On small ribosomal subunit protein bS6, the binder covers one face of a beta sheet and a neighbouring loop, a surface where hydrophobic side chains lie among charged ones. The binder is a nanobody, numbered sequentially along its chain, with binding loops CDR1, CDR2 and CDR3. All structures and binding outcomes here are computed, not measured.

Target: MNKYEVMFIVRPDMEEAEIKKTADDMKKVLADNGAKFLEEKSLGQKELAYEINKFKTGYYYLFVVEAESKATKEFDRVARINESLLRHLVVKVED

Starting binder: EVQLVESGGRLVRTGGSLRLSCAASGFVSVIRINGWFRQAPGKEREVVAAIVPEIAALWHADSVKGRFTISRDNAKNTVYLQMNSLKPEDTAVYYCAAGRGVSLNEKYWNYWGQGTQVTVSS

The predicted pose of the binder on its target:
């Protein structure tokens, strides 16, 4: 198992319930593939450093997990086809 | 190796503005997150602002929201903190920092400058 830091940004033009469901679905992808969650943070609606698809804000989520690469590869695959995500980043953290 | 050098700290009056700069050198390609921390006398160091340029992520502490803005010039490997509407409570040593991850928790940040003093007078 390796430690990963996962950040993703959900588009802001949806109802709060849909935004939460999107984040919950992305969490489930990791959990269903054996990830152990060390931290979960909903950072709320924040500005973007530059516009993405004409949006200037998004809803930020941060997970810190222990997982096999299988989990993070599946997260990446799902995130790339999820139209509700503006951006995502998975970083392997080495101690 | 990554080296970070802050500049721009000085004495300013309440309500004034100041821009801090942080130049990065060395193996800068490993950096994923840049940020500014501050430590006031007798207090713990706290994150003030952070940026993950790769995904356009920005974060500012609530205490500075609307007054401080972090930005990055990718061509110069330089990070800025524009500080407006300064208050005496902003008095602190400001540290430039960088990390290979994206967590805001101080313990995960890998590279630190030596700090620059900002003093805000009445």
């Amino acid at each position: 198992m390796n430690k990963y830091e996962v950040m993703f940004i959900v588009r802001p033009d949806m109802e709060e319930a849909e935004i939460k469901k999107t984040a919950d679905d992305m969490k489930k992808v990791l959990a269903d593939n054996g990830a152990k969650f060390l931290e979960e943070k909903s950072l709320g609606q924040k500005e973007l450093a530059y516009e993405i698809n004409k949006f200037k804000t998004g809803y930020y989520y941060l997970f810190v997990v222990e997982a096999e690469s299988k989990a993070t590869k599946e997260f990446d695959r799902v995130a790339r086809i999820n139209e509700s995500l503006l951006r995502h980043l998975v970083v392997k953290v080495e101690d | 190796e990554v080296q970070l050098v802050e500049s721009g700290g000085r004495l300013v009056r309440t309500g004034g503005s100041l821009r801090l700069s942080c130049a990065a050198s060395g193996f800068v390609s490993v950096i994923r997150i840049n940020g500014w921390f501050r430590q006031a006398p007798g207090k713990e160091r706290e994150v003030v602002a952070a940026i993950v340029p790769e995904i356009a992520a920005l974060w500012h502490a609530d205490s500075v929201k609307g007054r401080f803005t972090i930005s990055r010039d990718n061509a110069k490997n330089t990070v800025y903190l524009q500080m407006n509407s300064l208050k005496p409570e902003d008095t602190a040593v400001y540290y430039c920092a960088a990390g290979r991850g994206v967590s805001l928790n101080e313990k995960y940040w890998n590279y630190w400058g030596q700090g620059t003093q900002v003093t805000v007078s009445s």

Each mutant is compared with the reference, the best design so far, initially the starting binder.

Is V to L at position 102 likely to make the binder stickier?

Prediction: Yes, likely stickier. This CDR3 residue keeps its packing and backbone hydrogen bond with target E5, and the longer leucine also reaches target L89 and V91, probably burying more hydrophobic surface. Elsewhere, binder W59 meets target K46, while binder P53 loses its backbone hydrogen bond to target Y50. This mutant becomes the reference.

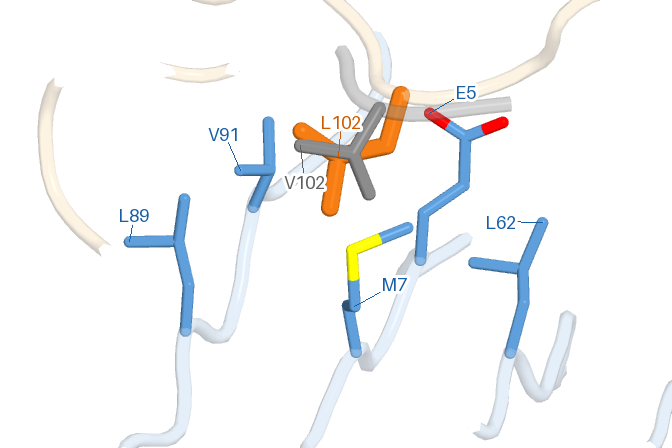
V to L at position 102, with the old side chain gray, the new one orange, and target E5, M7, L62, L89 and V91 blue. In every panel, a dashed line is a polar contact in that particular model; the text goes by what most predictions agree on, which may be fewer bonds.

Say we substitute I to M at position 33. Gain, loss, or no real change in predicted binding?

Prediction: No real change. Neither side chain at this CDR1 position touches the target consistently. The reference stays.

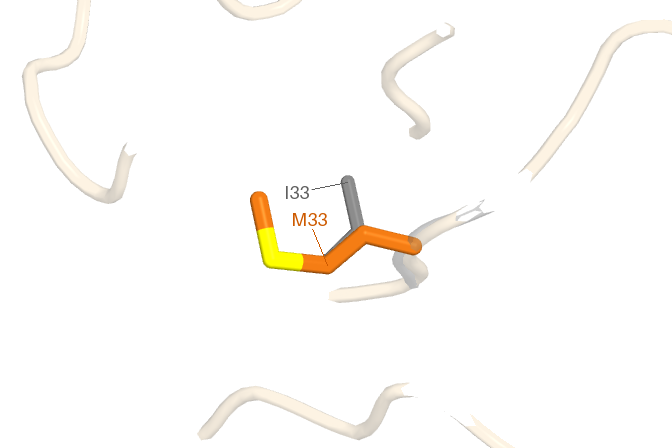
I to M at position 33, with no target residue close enough to draw.

Is A to L at position 56 expected to improve on the reference?

Prediction: No, a step backward. This CDR2 residue keeps its backbone hydrogen bond to the backbone of target A49, still lies against A49 and Y50, and now touches target I52. The extra bulk may fit poorly against that loop, and alanine is retained.

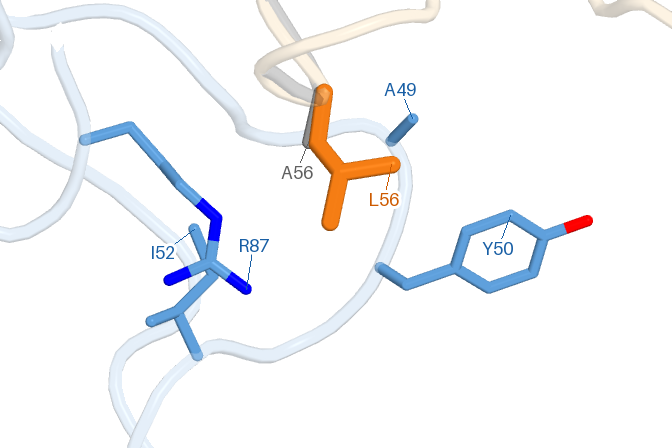
A to L at position 56, with target A49, Y50, I52 and R87.

Weaker or stronger in the model: the binder with A to W at position 56?

Prediction: Much weaker. The backbone bond survives, but tryptophan trades packing against target A49 for contacts with I52 and R87. Limited room again seems a likely cause, and the substitution is dropped.

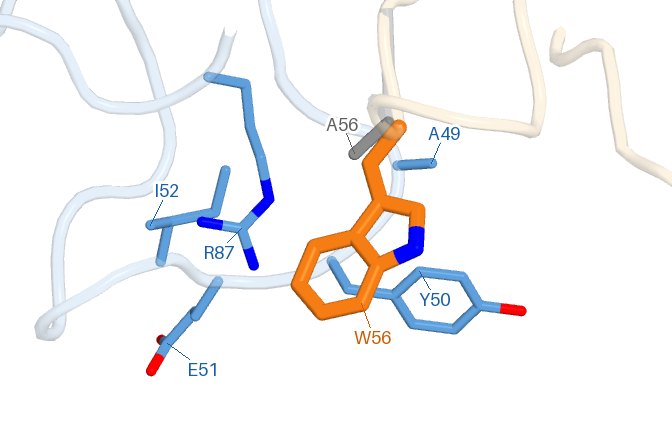
A to W at position 56, with target A49, Y50, E51, I52 and R87.

Judge G to S at position 99 together with S to R at position 103: does predicted binding drop?

Prediction: No, it climbs. In CDR3, S103 only grazes target E5. Arginine forms salt bridges with target E5 and E39, a backbone hydrogen bond to E5, and packing contacts with E5 and V64. These plausibly outweigh the nearby positive charge of target K3. Position 99 has no lasting contact either way, but its contribution cannot be separated. Both substitutions enter the reference.

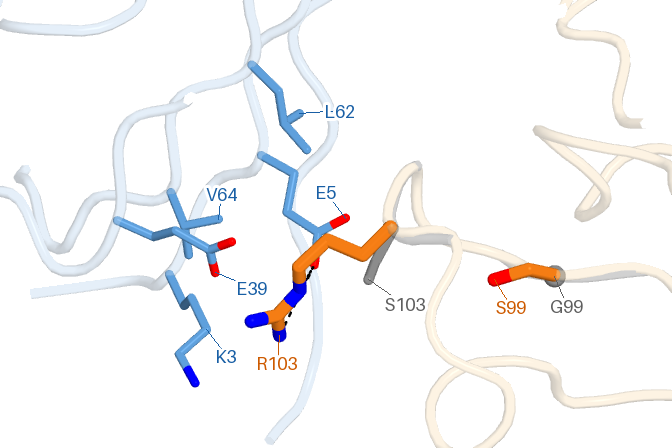
G to S at position 99 and S to R at position 103, with target K3, E5, E39 and V64.

If A to W at position 56 is made in this new reference, does modelled binding suffer?

Prediction: Yes, it suffers. Tryptophan again keeps the backbone bond and reaches target I52 while losing its packing against A49. An added contact between binder L102 and target M7 apparently does not compensate. Alanine stays.

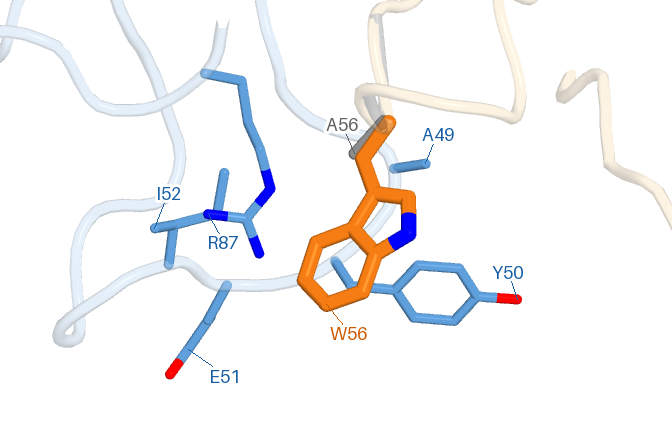
A to W at position 56, beside target A49, Y50, I52 and R87.

Is A to G at position 56 likely to make the binder stickier?

Prediction: No, likely unchanged. Glycine gives up packing against target A49 and Y50 but preserves the backbone bond, suggesting that smallness matters more here than alanine's methyl group. The reference stands.

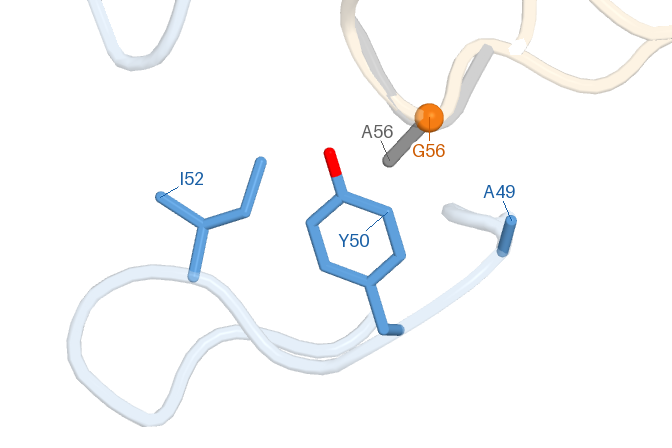
A to G at position 56, with target A49, Y50 and I52.

Say we introduce P to L at position 53. Gain, loss, or no real change in computed binding?

Prediction: A large loss. Proline only brushes target Y50, leucine makes no consistent contact, and binder V52 picks up target M7. These contacts explain little, though proline's rigid ring may help shape CDR2. Proline is kept.

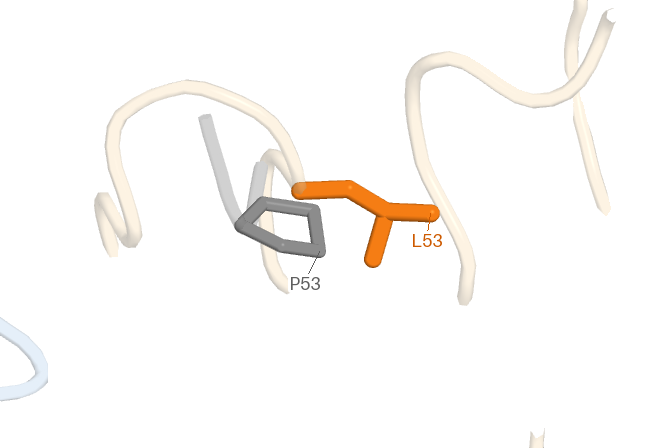
P to L at position 53, with no target residue near enough to show.

Is A to R at position 57 predicted to be an improvement?

Prediction: No, a long step backward. In CDR2, alanine rests against target Y60. The mutant cannot be placed reliably on the target, so its contacts are unknown. A long, charged side chain may simply not fit, and the reference is unchanged.

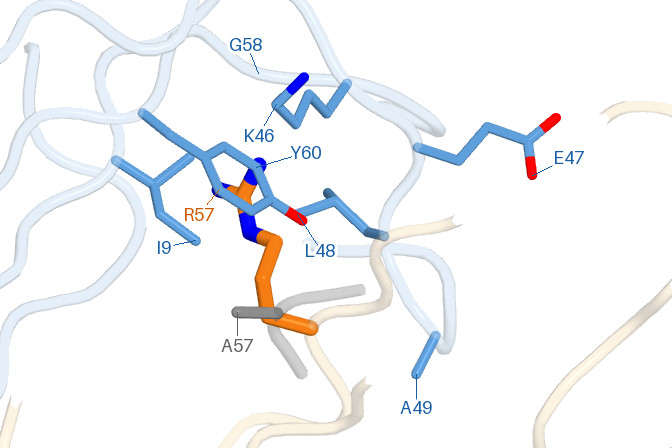
A to R at position 57, laid onto the earlier design's pose, with target I9, K46, E47, L48, A49 and Y60.

Weaker or stronger, as modelled: A to W at position 56 plus L to H at position 58?

Prediction: Much weaker. Tryptophan again exchanges packing against target A49 for I52 and R87. Histidine keeps leucine's contacts with target E47, L48 and A49, but the backbone hydrogen bond to target Y60 gives way to a bond with the L48 backbone. Binder W59 gains target M7 and Y60. Since tryptophan is unfavorable alone, histidine's share is unclear. Neither is kept.

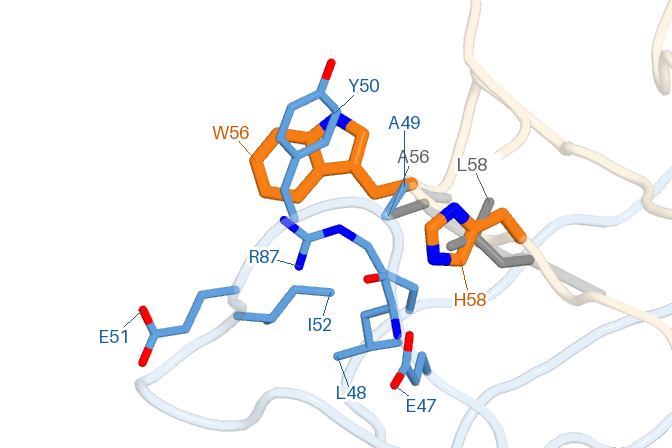
A to W at position 56 and L to H at position 58, with target E47, L48, A49, Y50, I52 and R87.

Judge V to Y at position 52 with L to W at position 102: does expected binding drop?

Prediction: Yes, it drops sharply. In the reference, binder V52 in CDR2 skims target L89, and binder L102 lies against target E5, L89 and V91. The mutant's placement is too uncertain to assign contacts. Either aromatic ring could crowd the sheet, and both are discarded.

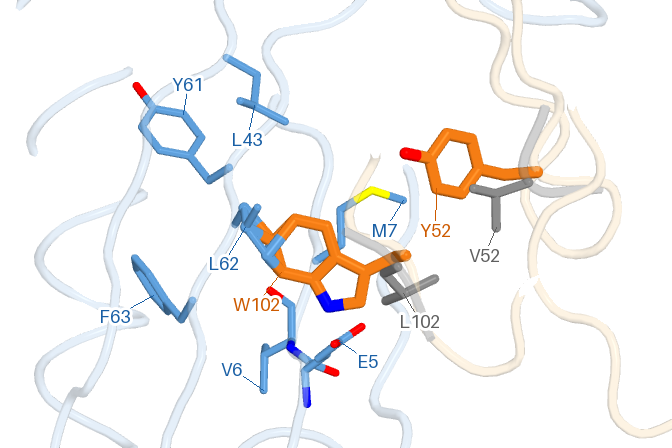
V to Y at position 52 and L to W at position 102, with target E5, M7, L43 and L62.

Say we combine V to S at position 30 and R to K at position 32. Gain, loss, or no real change in predicted binding?

Prediction: No real change. In CDR1, position 30 has no regular target partner before or after, and lysine preserves both arginine's charge and its contact with target V91. The reference remains.

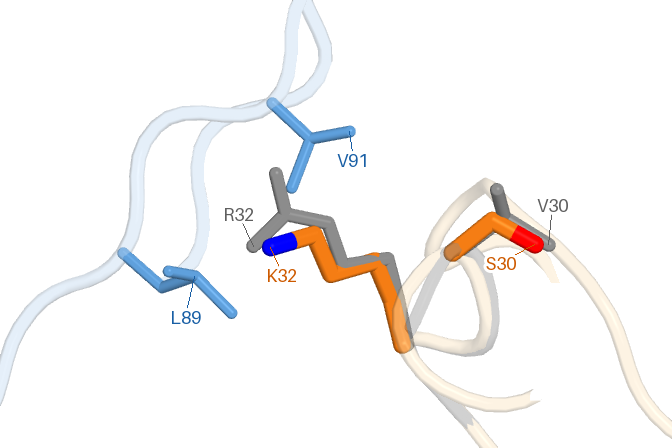
V to S at position 30 and R to K at position 32, with target L89 and V91.

Should we expect R to W at position 32 to improve on the reference?

Prediction: No, roughly equal. Tryptophan touches target L89 as well as V91, with no evident benefit. The position seems tolerant, and arginine stays.

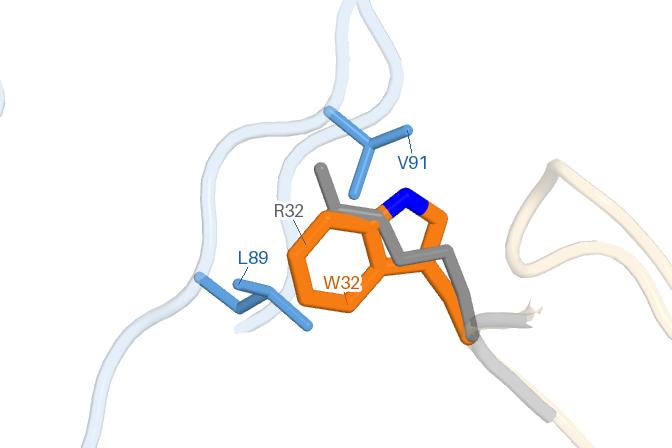
R to W at position 32, with target L89 and V91.

Weaker or stronger in the model: the current reference with I to M at position 33?

Prediction: Stronger. Neither residue holds a contact with the target, so the contacts offer no explanation. The same substitution is neutral before S99 and R103 arrive, which may reflect an indirect effect of CDR3 or variation between predictions. Methionine joins the reference.

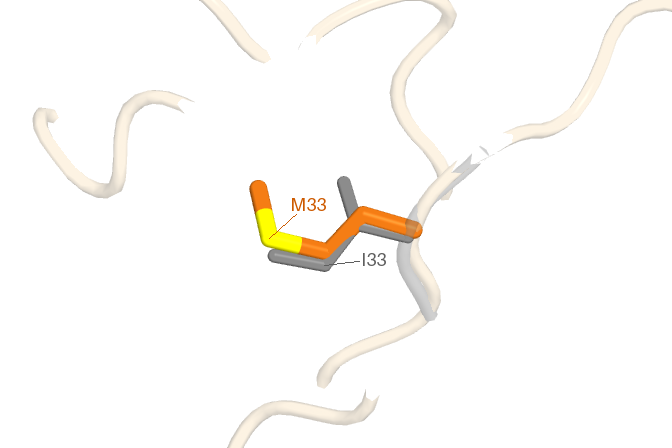
I to M at position 33, with no target residue within drawing distance.

If L to Y at position 102 and R to Q at position 103 are made together, does computed binding suffer?

Prediction: Yes, it suffers badly. Tyrosine retains leucine's contacts with target M7, L62, L89 and V91 but stops packing against E5. Glutamine hydrogen bonds to E5, yet cannot replace the salt bridges that arginine makes in this reference with target E5, E39 and D95. Lost charge is a plausible cause, though tyrosine's bulk may contribute. Neither is adopted.

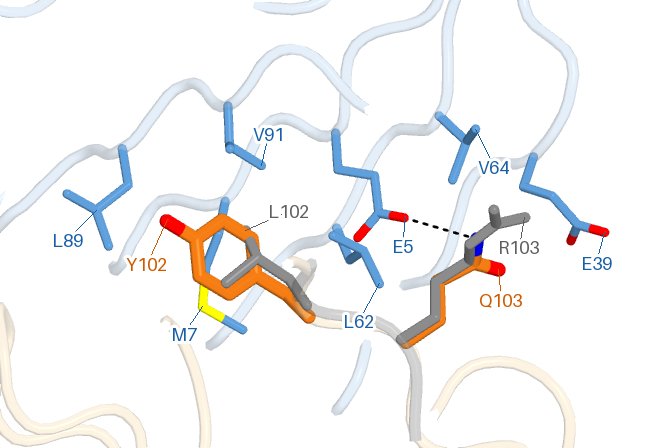
L to Y at position 102 and R to Q at position 103, with target E5, M7, E39, L62, L89 and V91.

Is I to K at position 55, with G to S at position 101, likely to make the binder stickier?

Prediction: No, likely far less sticky. In CDR2, isoleucine nestles against target M7, R87, H88 and L89. Lysine keeps only R87 and L89, and its charge probably suits neither a hydrophobic patch nor a neighbouring arginine. In CDR3, serine replaces glycine's glancing contacts with a hydrogen bond to target E5. Binder E54, A56 and L102 also lose packing against target L89, A49 and E5, respectively. The two effects cannot be separated, and the reference holds.

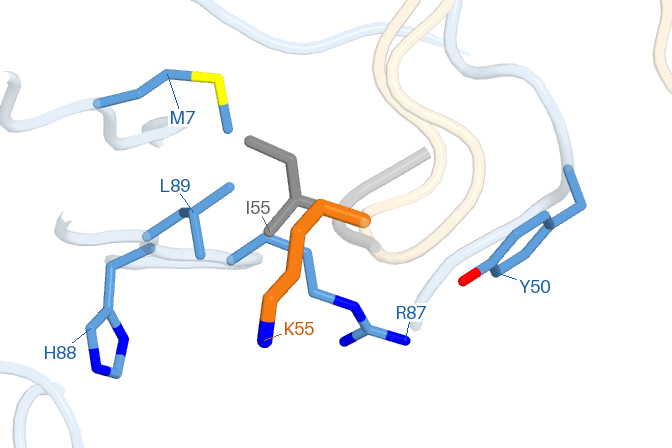
I to K at position 55, with target M7, Y50, R87, H88 and L89.

Say we substitute E to Q at position 54. Gain, loss, or no real change in modelled binding?

Prediction: No real change. This CDR2 glutamate leans on target L89, whereas glutamine only grazes L89 and Y50. The negative charge appears dispensable, and the reference stays.

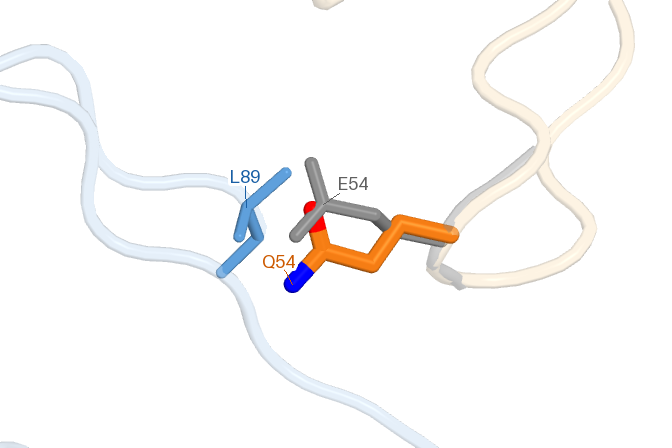
E to Q at position 54, with target L89.

The best design of the series carries I to M at position 33, G to S at position 99, V to L at position 102 and S to R at position 103. It is predicted to bind far better than the start, with a confidently modelled interface.

Final binder: EVQLVESGGRLVRTGGSLRLSCAASGFVSVIRMNGWFRQAPGKEREVVAAIVPEIAALWHADSVKGRFTISRDNAKNTVYLQMNSLKPEDTAVYYCAASRGLRLNEKYWNYWGQGTQVTVSS

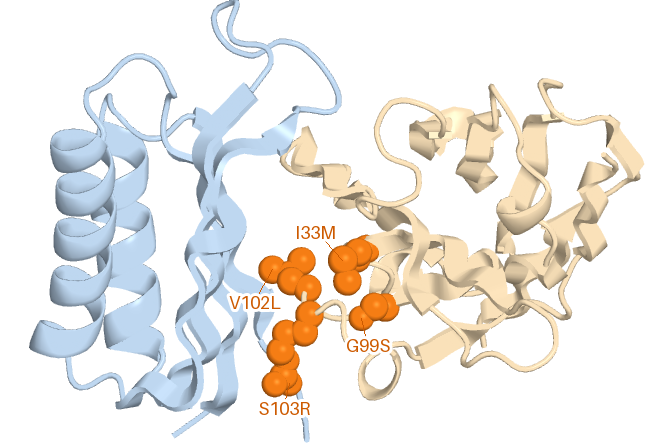
The whole final complex, with the target pale blue, the binder pale orange, and side chains that differ from the start as orange spheres.

What does this target want from a binder? The predictions favor an interface carried by CDR2 and CDR3. In CDR3, they favor leucine at 102 against the sheet's hydrophobic patch and, judging from paired substitutions, arginine at 103 among target E5, E39 and D95. In CDR2, they favor proline at 53, alanine or glycine at 56, where the backbone pairs with target A49, and alanine at 57 against target Y60. Hydrophobic I55 and L58 on the binder look worth keeping, though neither is varied alone. Methionine at 33 helps only in the background containing S99 and R103, while binder positions 30, 32 and 54 tolerate the substitutions tried.

The predictions argue against bulk at 56 or 57 and leucine at 53. Less certainly, they also disfavor aromatic rings at binder positions 52 and 102, a positive charge at 55, and loss of the charge at 103.